The starting design is a 116-residue nanobody against the large ribosomal subunit protein mL53 from Saccharomycetales. It lays CDR2 and the neighbouring framework along a target strand and against the adjacent helices, with CDR3 reaching in from the side. All the structures here are predictions, and every verdict on binding is computed from them, not measured.

Target: MITKYFTSAIVRMPPAGHAAKLARVFLAQIPPRQRTDIDVQFKLLNPTETAVPEIKVKFKDGTLLDVDPLTTSTREMVETFDRHSRKLQVEDALKE

Starting nanobody: EVQLVESGGGLVQAGGSLRLSCAASGSISDIAMMGWYRQAPGKQRVVVASILVNGITSYSNSVKGRFTISRDNAKNTVYLQMNSLKPEDTAVYYCWLLTDEDKGYWGQGTQVTVSS

Predicted starting complex, target first:
């Protein structure tokens, strides 16, 4: 997962299930050196909370993208965020 | 199987501090997450703090800024430093461990009582 162009991430993780596993996979792919550069807001939800599981990323260009953690596969999540990161990478290359 | 042993609970005056420890032992596969839950009398067990294997933490809003979770990976131990304790923090505190295979384990609980 390309995280170079992330500015913040909101992760609301339920205690168990597919969305919980997807949230842990997402967080594990953020390099330790970038955790001071990316504002990561992680919250473990109680089983009784009404808050919906969430994975949302803000990019350096101000774009907000999210995935539905209940239905999105790991591959789909990575492709969704990487598609926008690659767009920004191309734009950076053209500025040279 | 995995066994969790909590320690460090007790009685403390409001404004005081306590440090909880939880050591994991037994047949531990890869640990994904450790944390602390608490249960006040007549209430549901709720999350207090959690820490991922990569060190990313989460706190409930009621303890943020007052409690600090940390872990020693070499000892498979998680700690909860509790500062500025309030009577509302009175509860049984449970250690929790989640493996990469989604197996969850609970400790027996340690009582924390904060007197005014």
């Amino acid at each position: 997962m390309i995280t170079k162009y992330f500015t913040s991430a909101i992760v609301r993780m339920p205690p168990a299930g597919h969305a919980a596993k997807l949230a842990r996979v997402f967080l594990a792919q953020i390099p330790p050196r970038q955790r001071t550069d990316i504002d990561v807001q992680f919250k473990l939800l109680n089983p009784t909370e009404t808050a919906v599981p969430e994975i949302k990323v803000k990019f350096k260009d101000g774009t907000l993208l999210d995935v539905d953690p209940l239905t999105t596969s790991t591959r789909e999540m990575v492709e969704t965020f990487d598609r926008h990161s690659r767009k920004l990478q191309v734009e950076d290359a053209l500025k040279e | 199987e995995v066994q969790l042993v909590e320690s460090g609970g007790g009685l403390v005056q409001a404004g005081g501090s306590l440090r909880l420890s939880c050591a994991a032992s037994g047949s531990i596969s890869d640990i994904a997450m450790m944390g602390w839950y608490r249960q006040a009398p007549g209430k549901q067990r709720v999350v207090v703090a959690s820490i991922l294997v990569n060190g990313i933490t989460s706190y409930s809003n009621s303890v943020k800024g007052r409690f600090t979770i940390s872990r020693d990976n070499a000892k498979n131990t998680v700690y909860l430093q509790m500062n500025s304790l309030k009577p509302e923090d009175t509860a049984v505190y449970y250690c929790w461990l989640l493996t990469d295979e989604d197996k969850g384990y609970w400790g027996q609980g340690t009582q924390v009582t904060v007197s005014s």

Numbering runs sequentially along each chain, and mutations always refer to the nanobody. Its L52 and I56 share a greasy patch formed by target L27 and F42, while its M33, V47 and W96 gather around target L44. Nanobody S58 hydrogen-bonds to the target backbone at F42 and L44, N54 hydrogen-bonds to target L27 and R35, and D102 forms a salt bridge with target R24.

Round 1 tries T57I, which is predicted to be damaging. Threonine and isoleucine both only graze target F42, so the extra hydrophobicity finds little to cover. Next door, nanobody S58 loses its hydrogen bond to the target L44 backbone, and L52 loses touch with target R24. New contacts with target P15 and P47 apparently do not compensate, and the starting design remains the parent sequence.

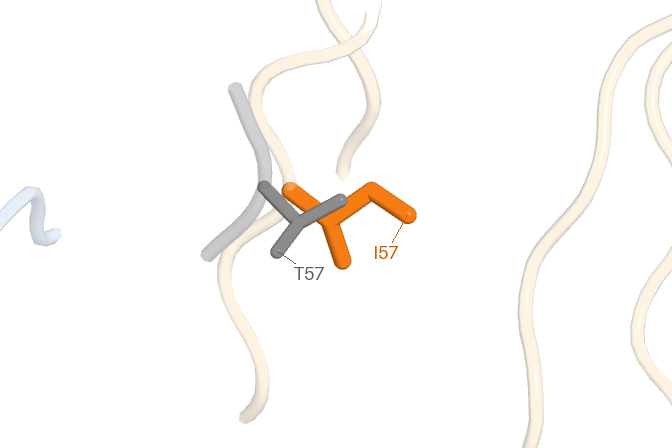
T57I, with no target residue near enough to draw; close-ups show the old side chain in gray, the new one in orange and target residues in blue. These views use one predicted model apiece and draw its polar contacts as dashes; only those that persist from model to model count as bonds in the text.

Round 2 combines G55Y and L98I, and the modelled interface improves. In CDR3, L98 only brushes target P15 and R24, whereas I98 settles against target A16 in the loop. Y55 has no lasting contact of its own, but nearby S50 now meets target L44 and Y59 makes a backbone hydrogen bond to target K43. The round cannot separate the two mutations, and both join the parent sequence.

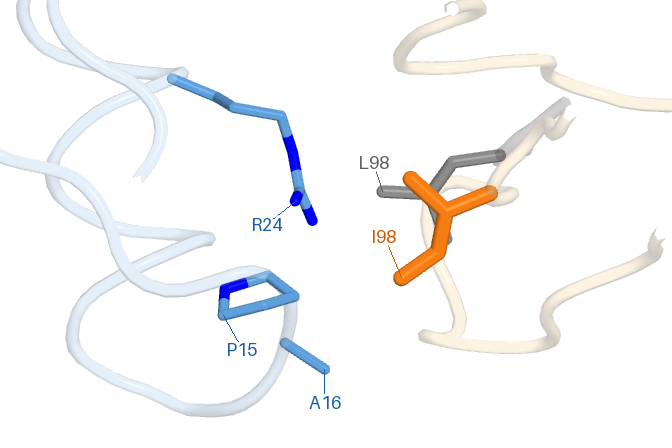
L98I beside target P15, A16 and R24.

In round 3, T57E with T99Y gives a poorer predicted binder. E57 stays at the fringe of target F42, and Y99 gives up the threonine's faint contact with target R24. Neither larger side chain finds a partner, and nanobody S50 slips off target L44.

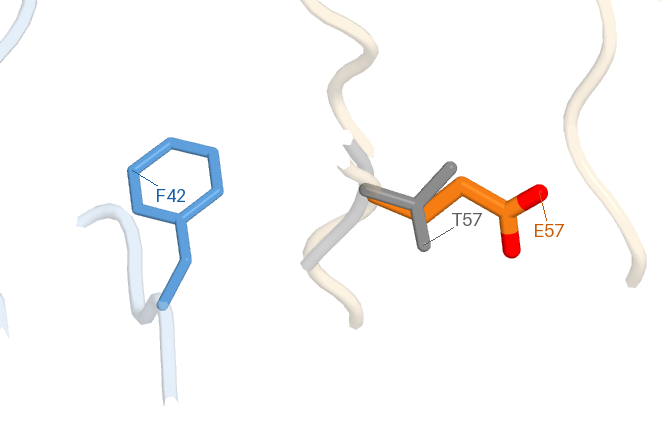
T57E next to target F42.

Round 4 is L52R, predicted to be severely damaging. The leucine nestles among target L27, F42 and R24, while the arginine variant cannot be placed reliably on the target. The likely trouble is a long, charged side chain in a mostly nonpolar recess.

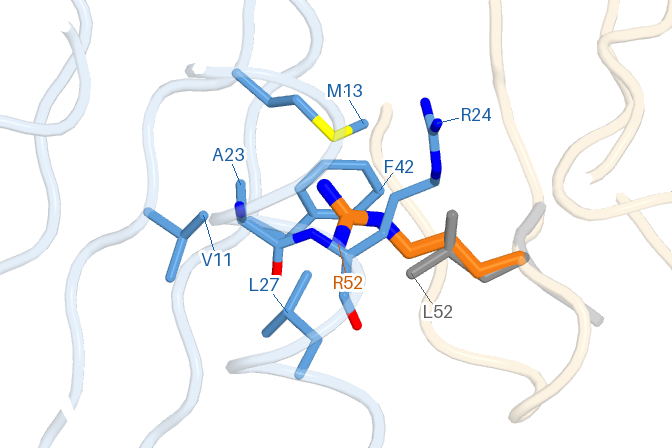
L52R overlaid on the parent's pose, among target V11, M13, A23, R24, L27 and F42.

With N54R and D102G in round 5, the modelled interface deteriorates. R54 merely skims target R35, and the asparagine's hydrogen bonds to target L27 and R35 are gone. G102 keeps a backbone hydrogen bond to target G17 but cannot replace the aspartate's salt bridges to target K21 and R24. Either loss could account for the result.

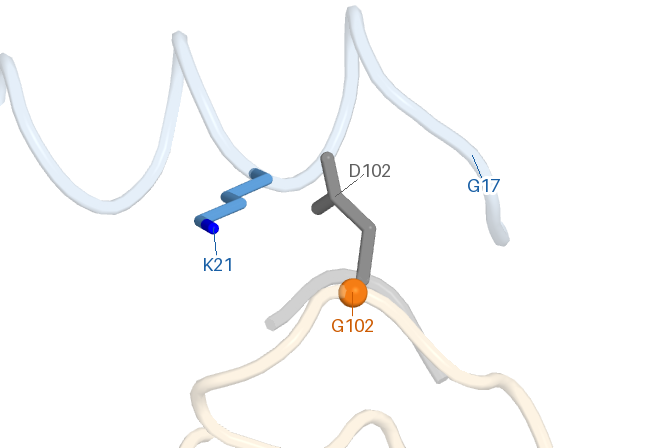
D102G near target G17 and K21, with the parent overlaid on the new pose.

Round 6 pairs S58T with I98E and yields a much poorer predicted binder. No dependable pose emerges, so there are no new contacts to read. Threonine adds a methyl where serine fits against the target strand, and glutamate puts a charge where isoleucine meets target A16. Both are plausible causes.

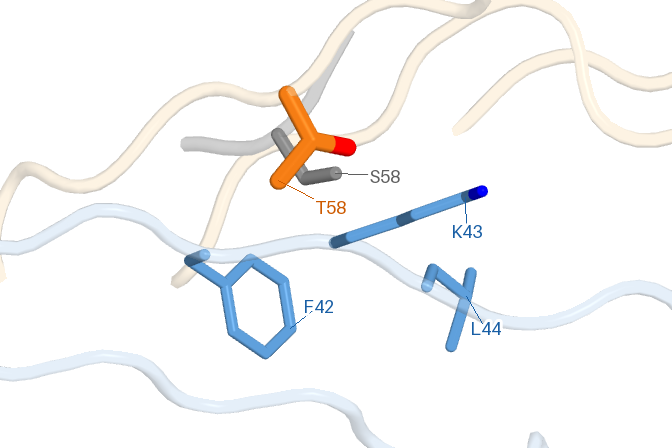
S58T alongside target F42, K43 and L44.

N54A and S58T, in round 7, are predicted to be very damaging, again leaving the placement uncertain. Alanine lacks the amide that lets N54 hydrogen-bond to the target L27 backbone. S58T is common to this round and the previous one, which makes it suspect, but each time it has company.

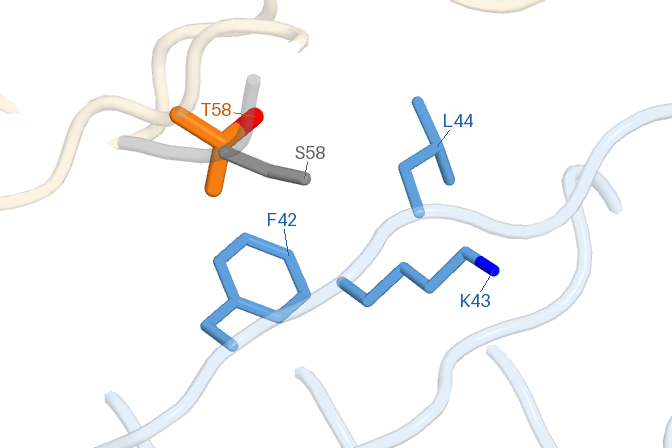
S58T at the target strand residues F42, K43 and L44.

Round 8 tests I98E alone, and the modelled interface deteriorates sharply. The isoleucine's contact with target A16 gives way to an unresolved pose. A carboxylate probably suits the nonpolar target P15 and A16 badly, even with target R24 nearby. This mutation would suffice to explain round 6, which therefore says little about S58T.

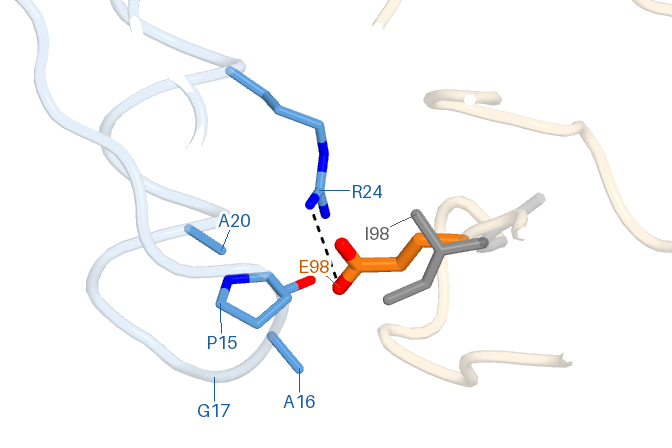
I98E surrounded by target P15, A16, G17, A20 and R24.

Round 9 brings I56F and I98L, together a poorer predicted binder. F56 keeps target L27 and F42 and reaches V40, though it lets go of R35. L98 leans on target R24 instead of A16, and nanobody S58 loses its hydrogen bond to the target F42 backbone. With changes at both sites, neither mutation can be singled out from this round.

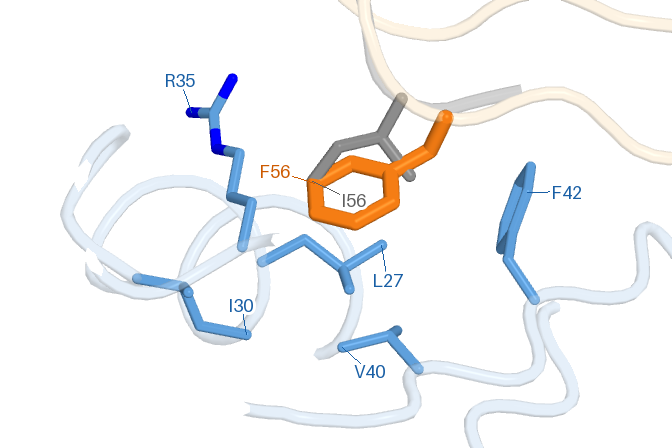
I56F among target L27, I30, R35, V40 and F42.

In round 10, D30G with I98L is predicted to be damaging. Position 30 in CDR1 has no persistent target contact as either residue, while L98 again trades target A16 for R24. That repeat suggests isoleucine's branching fits the target loop better, although an effect of glycine on CDR1 cannot be excluded.

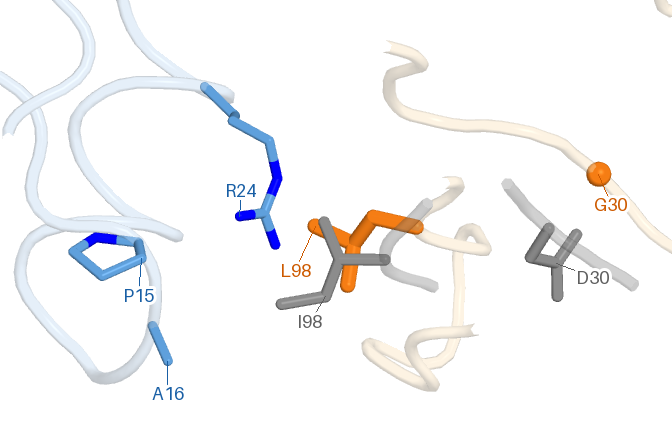
I98L and D30G, with target P15, A16 and R24.

Round 11 joins L52E to T57I, and the modelled interface deteriorates badly, with no trustworthy pose. T57I alone was a milder setback, on the earlier parent, so suspicion falls on the glutamate replacing leucine against target L27 and F42. Taken with L52R, this suggests the recess disfavors charge of either sign.

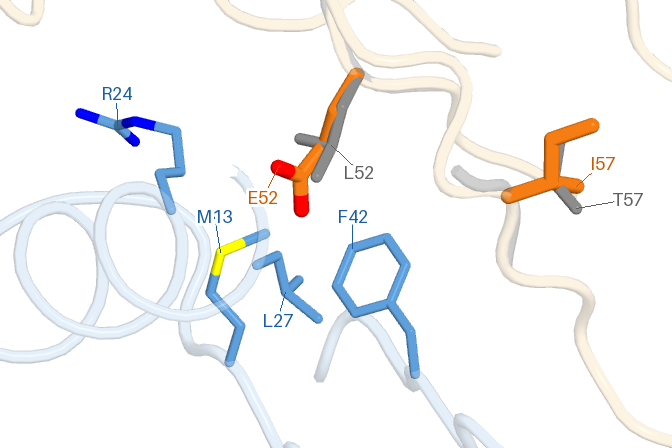
L52E and T57I overlaid on the parent's pose, with target M13, R24, L27 and F42.

Round 12 makes N54F and D102N, giving a poorer predicted binder. F54 exchanges hydrogen bonds for packing against target L27, A28 and R35, while nanobody I56 loses target L27. N102 still hydrogen-bonds to target G17 and R24 and touches K21, but a neutral amide cannot form salt bridges. As in round 5, both polar sites change at once, so their shares are unknown.

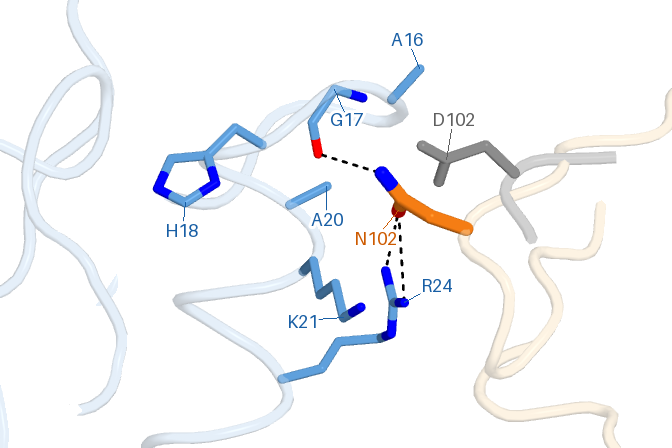
D102N with target A16, G17, H18, A20, K21 and R24.

S58L, in round 13, is predicted to be highly damaging, and the nanobody no longer finds a convincing position. Leucine has no hydroxyl for the target backbone at F42 and L44, and it needs more room against target F42 and K43. A snug site that suits serine would fit both this and the S58T results.

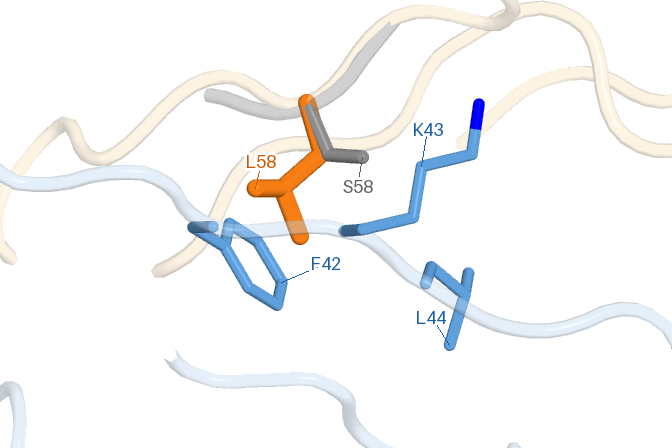
S58L overlaid on the parent's pose, by target F42, K43 and L44.

Round 14 takes I56F by itself, and it is predicted to be strongly advantageous. The ring retains the isoleucine's contacts with target L27, R35 and F42 and adds V40, presumably filling the hydrophobic patch more completely. Round 9 differs only by I98L, so that mutation is what masked the gain there. F56 joins Y55 and I98 in the parent sequence.

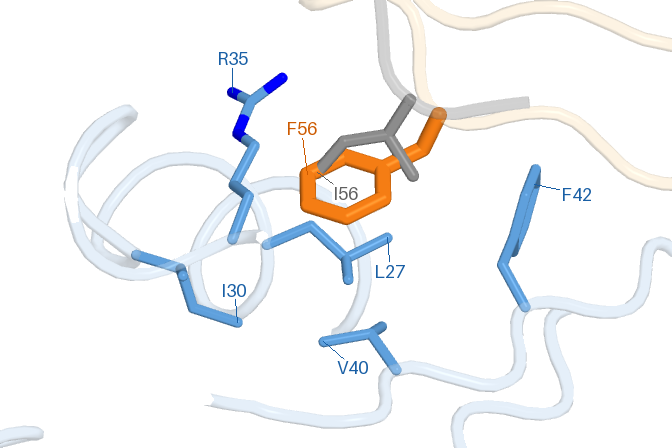
I56F set among target L27, I30, R35, V40 and F42.

Round 15 tries I98R, and the modelled interface deteriorates. Arginine keeps target A16 and adds a hydrogen bond to the target P15 backbone. However, nanobody D102 loses its salt bridge to target K21, and L52 loses target R24. The long side chain seems to unsettle its neighbours, so touching A16 is not enough.

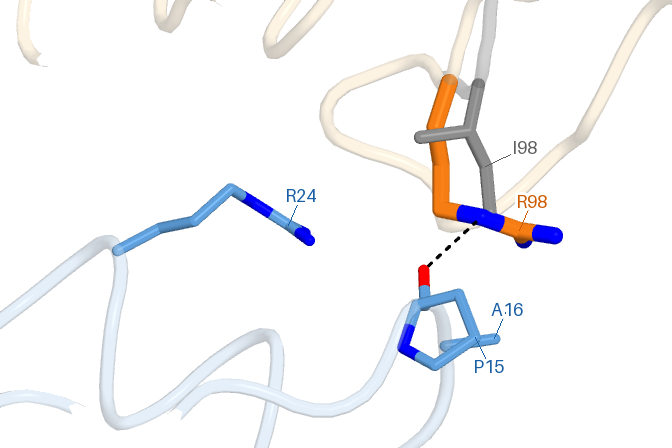
I98R close to target P15, A16 and R24.

In round 16, W96K with D100E makes a poorer predicted binder. The tryptophan spans target P15 and L44, whereas lysine holds neither, and nanobody I98 and L52 also lose target A16 and R24, respectively. Position 100 stays peripheral to target R24 with either acid. The missing ring is the likelier cause, though it is not tested alone.

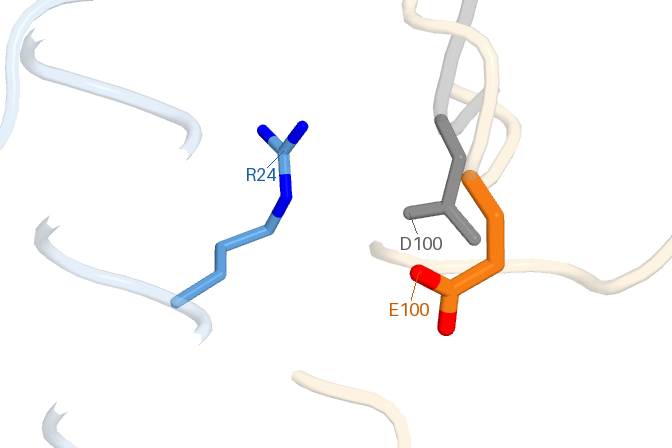
D100E near target R24.

Round 17 is T57D, predicted to be severely damaging. Aspartate grazes target F42 just as threonine does, so the contacts do not explain the drop. One possibility is that threonine, both polar and strand-favoring, supports the shape of CDR2 between F56 and S58 better than aspartate, glutamate or isoleucine.

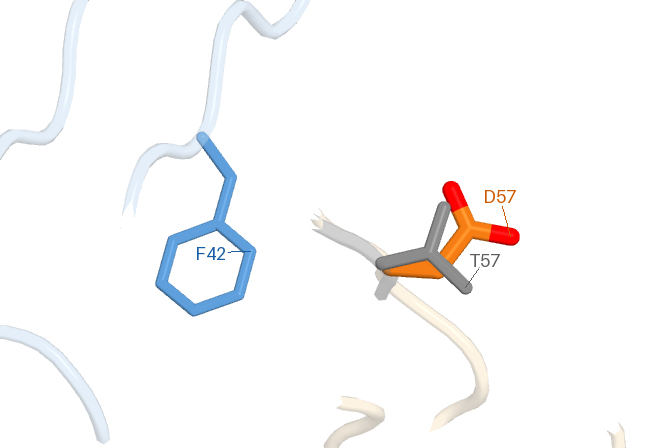
T57D beside target F42.

The best design is the round 14 sequence, carrying G55Y, I56F and L98I. It is a much better predicted binder than the start, and its interface is modelled with confidence.

Final nanobody: EVQLVESGGGLVQAGGSLRLSCAASGSISDIAMMGWYRQAPGKQRVVVASILVNYFTSYSNSVKGRFTISRDNAKNTVYLQMNSLKPEDTAVYYCWLITDEDKGYWGQGTQVTVSS

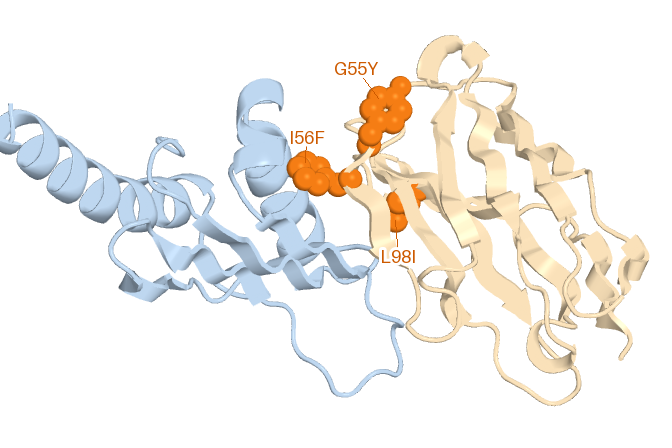
The final complex, with the target in pale blue, the nanobody in pale orange and side chains that differ from the start as orange spheres.

For this target, the predictions favor hydrophobic cover over its L27, V40 and F42, supplied by leucine at nanobody position 52 and, for the clearest gain, phenylalanine at 56. Along the target strand from F42 to L44, they favor a small hydrogen-bonding serine at 58, with threonine retained at 57. Around target P15, A16 and L44, they prefer isoleucine at 98 and, less certainly, tryptophan at 96.

Keeping N54 by target R35 and an acidic D102 by target K21 also looks sensible, though both were only changed in combination, and the contribution of Y55 is unresolved. The predictions argue against charge at 52 or 98, leucine at 98, bulk at 58, and an acid or isoleucine at 57.